Student: The target is a PTS EIIB type-1 domain-containing protein from Mycoplasmatota.

Target sequence: MGKFKLILGYIFTFGILYIVLRRRLKKHVASKNKQLTVSTKIPFIIGDLLAALGTKENIINYNSTITTLKVEVKSKSAVNIDHLKKLGTKGVMWGNNQSLILVIGDFAPTVVKELDAVLT

Starting nanobody, numbered sequentially: QVQLVESGGGLVQPGGSLRLSCAASGFTLADYNVNWYRQVPGQGLEWVTSILKGGRTLYADSVKGRFTVSRDNPKSTVSLQMNSLKPEDTGVYYCMARGPYDYYPDHWGQGTQVTVSS

The predicted pose of the binder on its target:
């Protein structure tokens, strides 16, 4: 009786662990695939971003990471930081060479594609 | 080897012209926004002009109307035509190519000297 219940406990425990590990692996793979997939929905109108950055004429270069937008500007004083915060940016900071860094989320590469469409 | 190389600098009298070239090898310049900067020793970089991947151009107020930037994507080059040169245009001119993602590093040339002196 005791040995049989103990063996059954091992089988049950390994089965649950196997299921949990398989679910964690599937979630990790799905999460990893999600992290590689850029969000296509921007939670603001690109024109509002351009206005907050000082219009098209103030944007002299740009790129992004997965979650941040980097914009080099002609004039820092033309940038409206309060407007950028109202668009829902998570953080705004100045870097080197009049570069503005915006923490905006996983749609940052999509913003670059919209900037390509309107600036080029 | 990935490389960005400036050329065409030199000594010129005030009112003269120079044409700078920025040539890329080892990467596709067509996907890059290109900036020109200049530097006088002991000073920071001054932005001069940009040409974006779609051909949009922007100029610093100090050079607008005198400088013209252009790109030739098939030849992987960007050119800077500099007319009506002034002594204050003297400096080392650098091109920089920036891709759409920070995953691709910025590419910088080593610079070309422009000297405007009588």
């Amino acid at each position: 009786m005791g040995k049989f219940k103990l063996i059954l406990g091992y089988i049950f425990t390994f089965g649950i662990l196997y299921i949990v590990l398989r679910r964690r692996l599937k979630k990790h793979v799905a999460s990893k695939n999600k992290q590689l997939t850029v969000s296509t929905k921007i939670p603001f109108i690109i024109g509002d971003l351009l206005a907050a950055l000082g219009t098209k004429e103030n944007i002299i270069n740009y790129n992004s990471t997965i979650t941040t937008l980097k914009v080099e500007v002609k004039s820092k004083s033309a940038v409206n930081i309060d407007h950028l915060k109202k668009l829902g940016t998570k953080g705004v900071m100045w870097g080197n060479n009049q570069s503005l860094i915006l923490v905006i989320g996983d749609f940052a590469p999509t913003v670059v594609k919209e900037l390509d469409a309107v600036l080029t | 080897q990935v490389q960005l190389v400036e050329s065409g600098g030199g000594l010129v009298q005030p009112g003269g012209s120079l044409r700078l070239s920025c040539a890329a090898s080892g990467f596709t310049l067509a996907d890059y926004n290109v900036n020109w900067y200049r530097q006088v020793p002991g000073q920071g970089l001054e932005w001069v002009t940009s040409i974006l991947k779609g051909g949009r151009t922007l100029y610093a107020d100090s050079v607008k109307g005198r400088f013209t930037v252009s790109r030739d994507n098939p030849k992987s080059t960007v050119s800077l035509q500099m007319n009506s040169l002034k002594p204050e245009d003297t400096g080392v001119y650098y091109c920089m190519a920036r891709g759409p993602y920070d995953y691709y590093p910025d590419h910088w040339g080593q610079g070309t000297q422009v000297t405007v002196s009588s």

Tutor: Every structure and binding change here comes from a prediction, with nothing measured in the lab.

Student: What does G54Y do in CDR2?

Tutor: Predicted binding is much stronger. Gly54 only grazes the target's Thr120, whereas tyrosine lies against its Asp116, and the binder's Arg56 now reaches Thr120. The added surface probably helps. This variant becomes the parent.

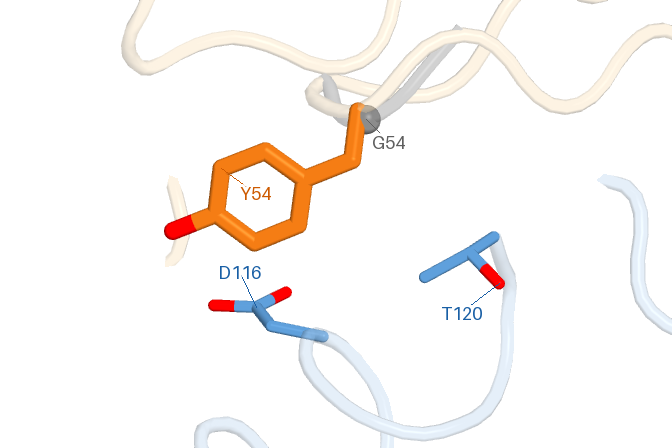
G54Y near target Asp116 and Thr120, with the old side chain gray, the new one orange and target residues blue. These views use one predicted model apiece and draw its polar contacts as dashes; the description keeps to bonds found in a majority of the models.

Student: And N33T in CDR1?

Tutor: The modelled interface deteriorates sharply. Asn33 hydrogen-bonds to the target's Asn61 and touches its Tyr62; threonine merely rests on Asn61. The binder's Arg98 picks up a bond to Asn61, but its Asn35 loses one to target Glu72. Threonine may be too short to replace the amide.

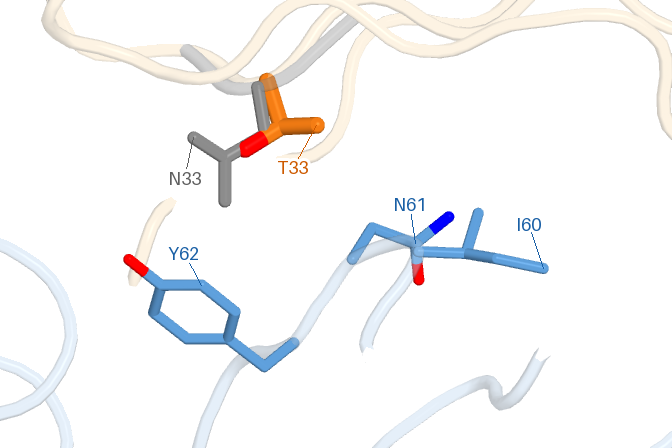
N33T beside target Asn61 and Tyr62.

Student: What about L58N in CDR2?

Tutor: Predicted binding is essentially unchanged. Leucine's packing against target Glu57 gives way to a hydrogen bond with that residue's backbone, apparently an even trade. The parent stays.

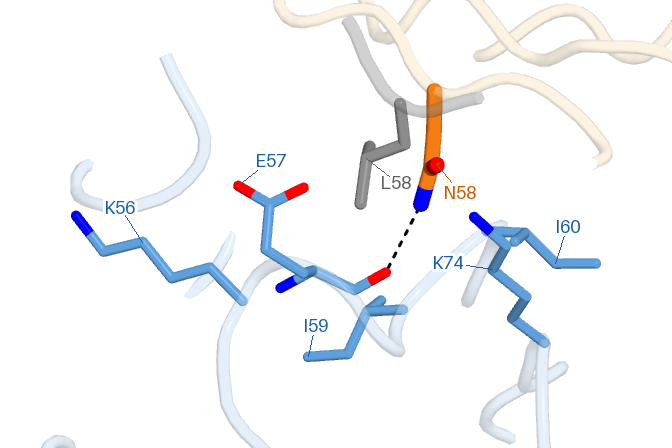
L58N with target Lys56, Glu57 and Ile59.

Student: How do R56L and CDR3's G99N fare together?

Tutor: The variant is far less likely to bind, by the model, and has no reliable placement. In the parent, Arg56 pairs with target Glu57 and touches Lys56, Leu119 and Thr120, while Gly99 skims the target's Tyr62 and Asn63. Lost charge or crowding could be responsible.

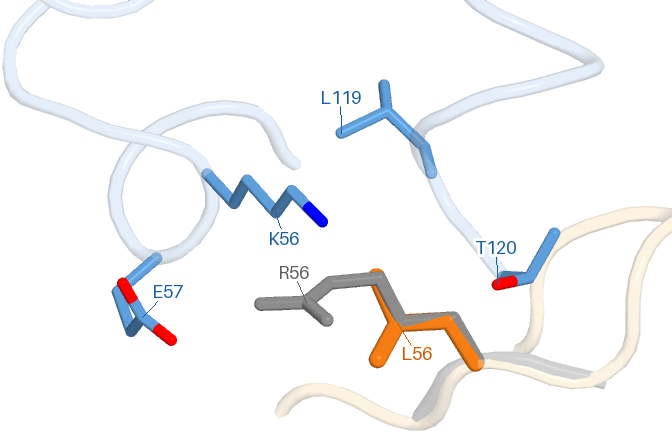
R56L overlaid on the parent's pose, near target Glu57, Leu119 and Thr120.

Student: Suppose we combine N35A, K53R, R98H and D106T?

Tutor: That is computed to be highly unfavorable, leaving the pose uncertain. The parent's Asn35 bonds to target Asn61 and Glu72, its Arg98 and Lys53 form salt bridges with Glu72 and Asp116 respectively, and its Asp106 has no stable partner. Weakening the polar network around Glu72 is a plausible cause.

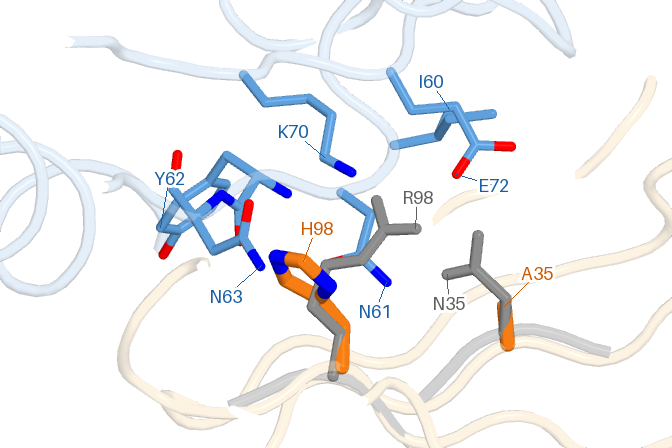
R98H and N35A overlaid on the parent's pose, near target Asn61 and Glu72.

Student: What happens with Y54G, L58N, Y101G and D102E?

Tutor: Predicted binding is much weaker, with no dependable pose. The set removes Tyr54's contact with target Asp116 and Tyr101's light touch near Pro109. It also lengthens Asp102, which pairs with target Lys70 and bonds backbone to backbone with Ser64. L58N is neutral alone, but the others cannot be separated.

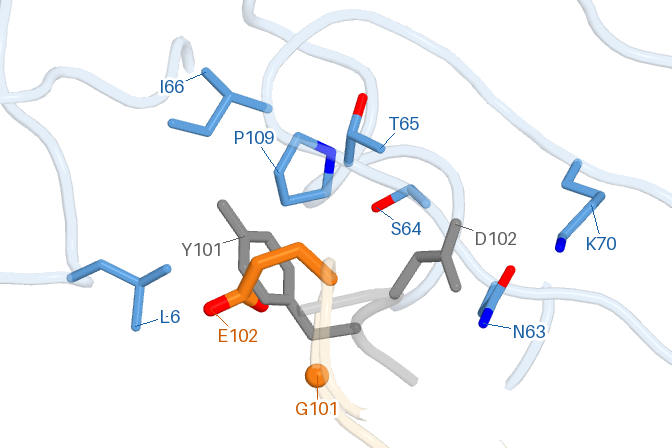
D102E and Y101G overlaid on the parent's pose, near target Ser64, Lys70 and Pro109.

Student: And N33V, R56K, G99L and Y103I?

Tutor: The modelled interface deteriorates badly, and no pose is trustworthy. Lysine keeps the charge at 56, but valine cannot make Asn33's side-chain bond to target Asn61. Leucine adds bulk at 99, and Tyr103 loses the ring that touches target Tyr18. Any of these might contribute.

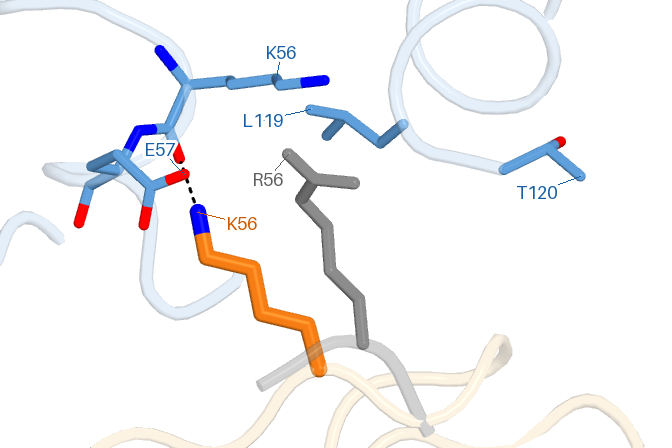
R56K near target Lys56, Glu57 and Leu119.

Student: What about Y54V, D102I, P105L and D106Y?

Tutor: By the model, binding is far less likely, and the placement is unresolved. The parent's Pro105 and Asp106 have no consistent contacts. Suspicion falls more naturally on shrinking Tyr54 beside target Asp116, or removing Asp102's charge beside target Lys70.

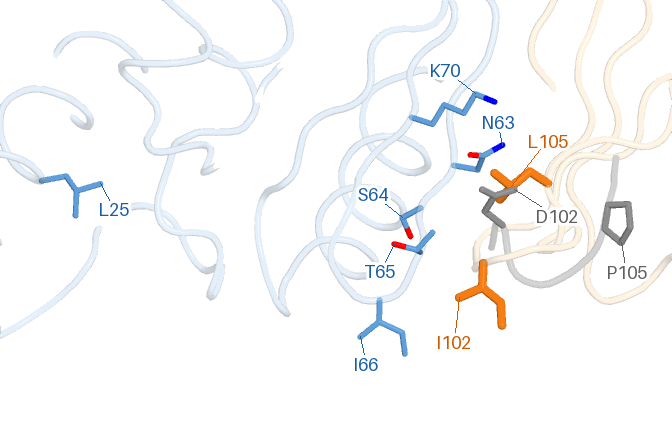
D102I and P105L with target Ser64, Thr65 and Lys70.

Student: How does R98S with G99D behave?

Tutor: The pair is computed to be strongly unfavorable, without a convincing pose. Serine cannot reproduce Arg98's salt bridge to target Glu72 or its reach across Asn61 and Asn63. An added acid near Glu72 may compound that.

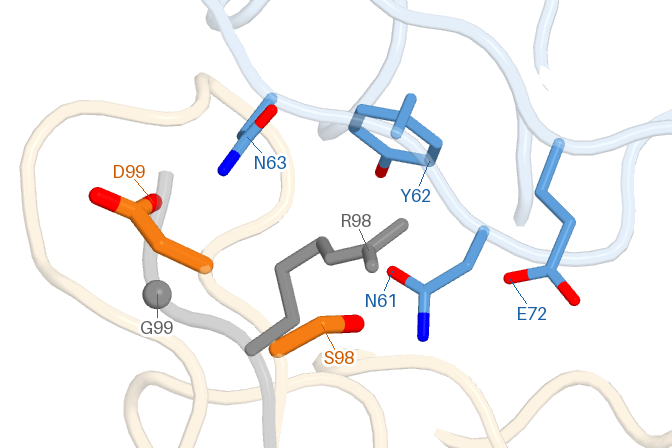
R98S and G99D overlaid on the parent's pose, near target Asn61, Asn63 and Glu72.

Student: And N35W, S50I, L52K and Y103T?

Tutor: Predicted binding weakens greatly, and the model cannot settle on a pose. Large nonpolar groups replace Asn35 and Ser50, which bond to the target's Asn61, Glu72 and Ile60 backbone. A charge replaces Leu52 against target Leu119, and Tyr103's ring goes. Several chemical mismatches probably add up.

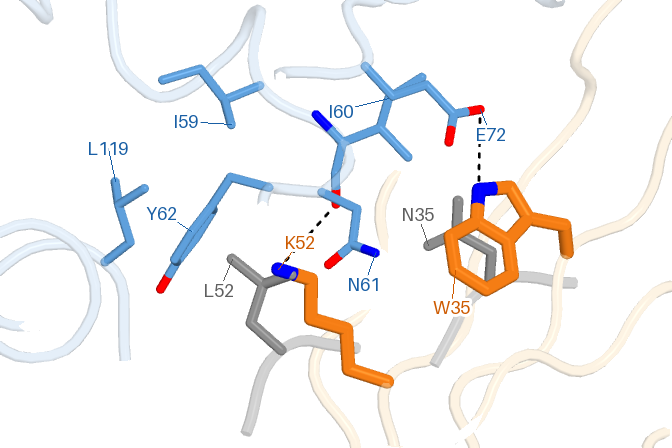
N35W and L52K near target Asn61, Glu72 and Leu119.

Student: What does N35Q with M96Q do?

Tutor: The modelled interface is about as good as before, so the parent stays. Gln35 loses the hydrogen bond to target Asn61 but still touches it and bonds to Glu72. Binder position 96 makes only glancing contact either way. A longer amide seems tolerable at 35.

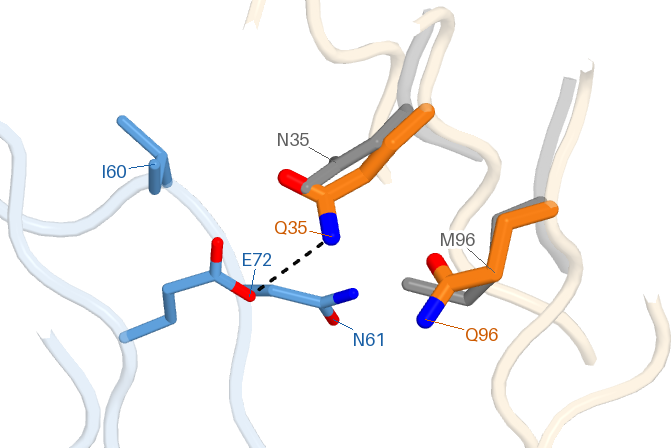
N35Q and M96Q beside target Asn61 and Glu72.

Student: And Y54E with L58M?

Tutor: The variant is much less likely to bind, by the model, and its pose is unreliable. Glutamate puts a negative charge where Tyr54 meets target Asp116, so repulsion is plausible. Methionine replacing Leu58 beside target Glu57 looks milder, but is not examined alone.

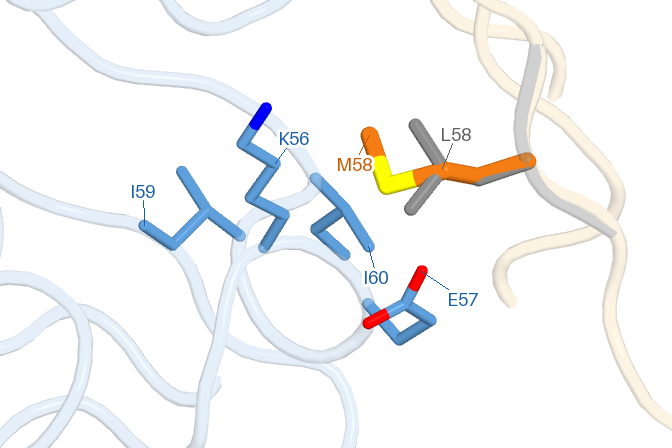
L58M overlaid on the parent's pose, near target Glu57 and Ile59.

Student: What about P100K in CDR3?

Tutor: Predicted binding is weaker. Lysine keeps proline's backbone bond to target Ser64, and adds packing on Val112 and a salt bridge to Asp116. Those contacts do not explain the decline; losing proline's rigidity might.

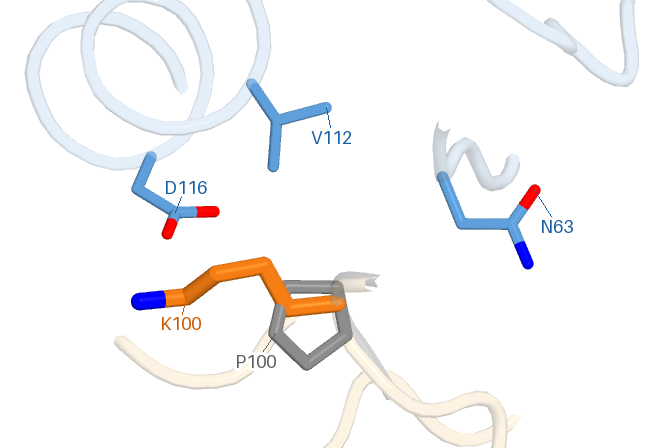
P100K with target Val112 and Asp116.

Student: How about V34S, R98S, P100Q and D102Y?

Tutor: The modelled interface deteriorates severely, with no credible pose. Val34 hardly meets the target, but the other mutations remove Pro100's rigidity and CDR3's salt bridges, from Arg98 to target Glu72 and from Asp102 to target Lys70. Their shares are unknown.

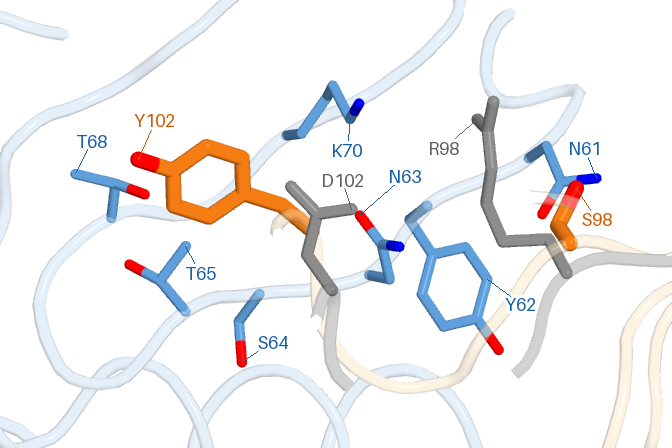
D102Y and R98S overlaid on the parent's pose, near target Asn63, Ser64 and Lys70.

Student: What happens with L52F and L58N?

Tutor: The modelled interface improves, and this becomes the parent. Leu52 touches target Leu119, while phenylalanine also reaches Ile59 and Ile60. The binder's Asn58 bonds to the backbone of target Glu57 and Ile59, though its Asn35 lets go of Glu72. Since L58N alone is neutral, the ring filling a hydrophobic patch probably drives the gain, perhaps with Asn58's help.

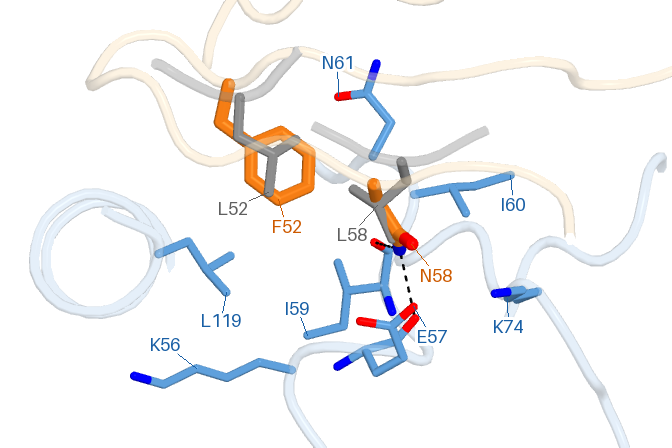
L52F and L58N among target Glu57, Ile59, Ile60 and Leu119.

Student: And N58W?

Tutor: It is computed to be very unfavorable. Tryptophan packs against target Lys56 and Glu57 and keeps the bond to Ile59's backbone, but loses the one to Glu57's. The binder's Tyr59 also loses its backbone bond to target Lys74, suggesting that the bulk shifts this edge of the interface.

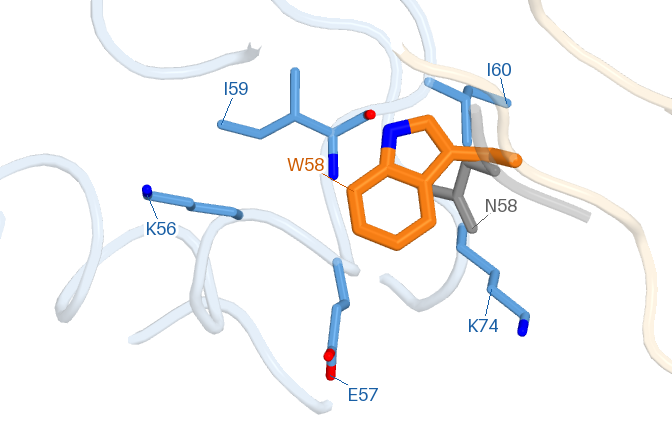
N58W with target Lys56, Glu57, Ile59 and Lys74.

Student: What about Y59K, R98L, G99Y and Y101R?

Tutor: Predicted binding is far weaker. Lys59 preserves the backbone bond to target Lys74, and binder positions 99 and 101 still only brush the target. Leu98 touches target Asn61 and Asn63 as arginine does, but cannot pair with Glu72. That is the clearest loss, though it is not isolated.

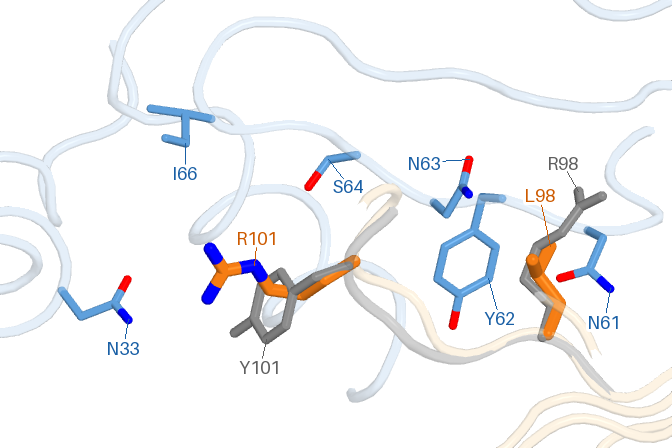
R98L and Y101R near target Asn61, Asn63 and Ser64, with the old binder overlaid on the new pose.

Student: And K53R with D102E?

Tutor: Predicted binding holds about level, and the parent stays. Arg53 keeps the salt bridge to target Asp116, and Glu102 keeps the backbone bond to Ser64 and contact with Thr65. Both preserve charge, which may explain the tolerance.

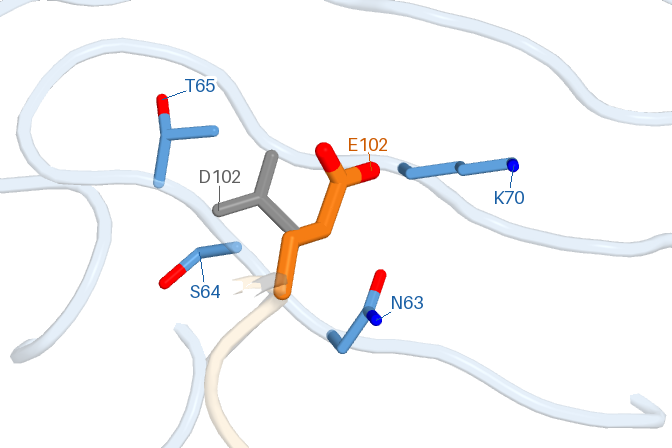
D102E near target Ser64, Thr65 and Lys70, with the old binder overlaid on the new pose.

Student: What do K53R, Y54G, R56A and P100K do together?

Tutor: The variant is more likely to bind, by the model, and is kept. Arg53 still pairs with target Asp116, while Gly54 gives up tyrosine's packing there. Ala56 removes a positive charge near target Lys56, still touches Leu119 and Thr120, and gains a backbone bond to Leu119. Lys100 keeps the bond to target Ser64 and adds Val112, although the binder's Tyr37 loses its bond to Glu72.

Smaller residues may let CDR2 sit closer, but no single mutation can be credited. P100K alone is unfavorable and Tyr54 helps in the starting design, so context evidently matters.

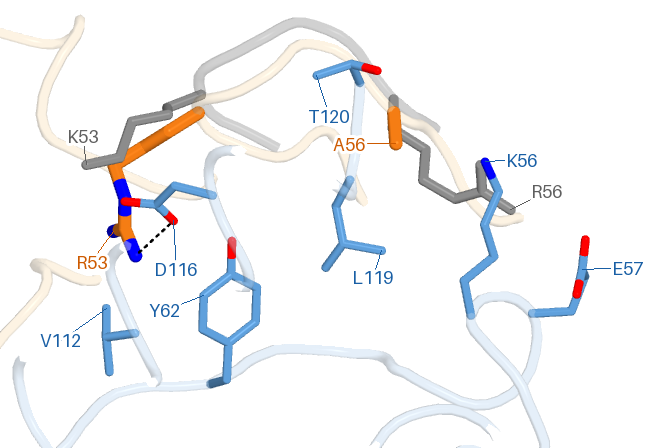
R56A and K53R near target Lys56, Asp116, Leu119 and Thr120.

Student: Which design is best overall?

Tutor: That one, carrying L52F, K53R, R56A, L58N and P100K. Its modelled interface is confident, and predicted binding is much stronger than at the start.

Final sequence: QVQLVESGGGLVQPGGSLRLSCAASGFTLADYNVNWYRQVPGQGLEWVTSIFRGGATNYADSVKGRFTVSRDNPKSTVSLQMNSLKPEDTGVYYCMARGKYDYYPDHWGQGTQVTVSS

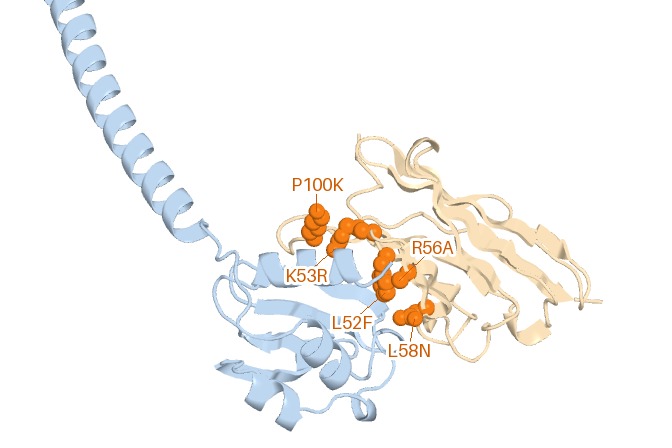
The final complex, target pale blue and binder pale orange, with side chains that differ from the start as orange spheres.

Student: So what does this target want from a binder?

Tutor: The predictions favor a polar center: Asn33 and an amide at 35 facing target Asn61, and Arg98 pairing with Glu72. Every variant replacing Asn33 or Arg98 fares much worse in the model, though only Asn33 is changed alone. CDR3 follows target Ser64 through backbone bonds at 100 and 102, with an acid at 102 near Lys70.

In CDR2, they favor phenylalanine at 52 against the target's Ile59, Ile60, Tyr62 and Leu119, a positive charge at 53 for Asp116, and asparagine at 58 to bond with target backbone. Tyrosine at 54 helps alongside Arg56, while Gly54 and Ala56 work with Arg53 and Lys100. The binder's Trp47, Ser50, Tyr59 and Asp61, never changed alone, hold the edge around target Ile60 and Lys74.

The predictions argue against tryptophan at 58 and against replacing Pro100 with lysine on its own. Less certainly, they discourage an acid at 54, replacing Gly99, and trading the central hydrogen-bonding side chains for nonpolar ones.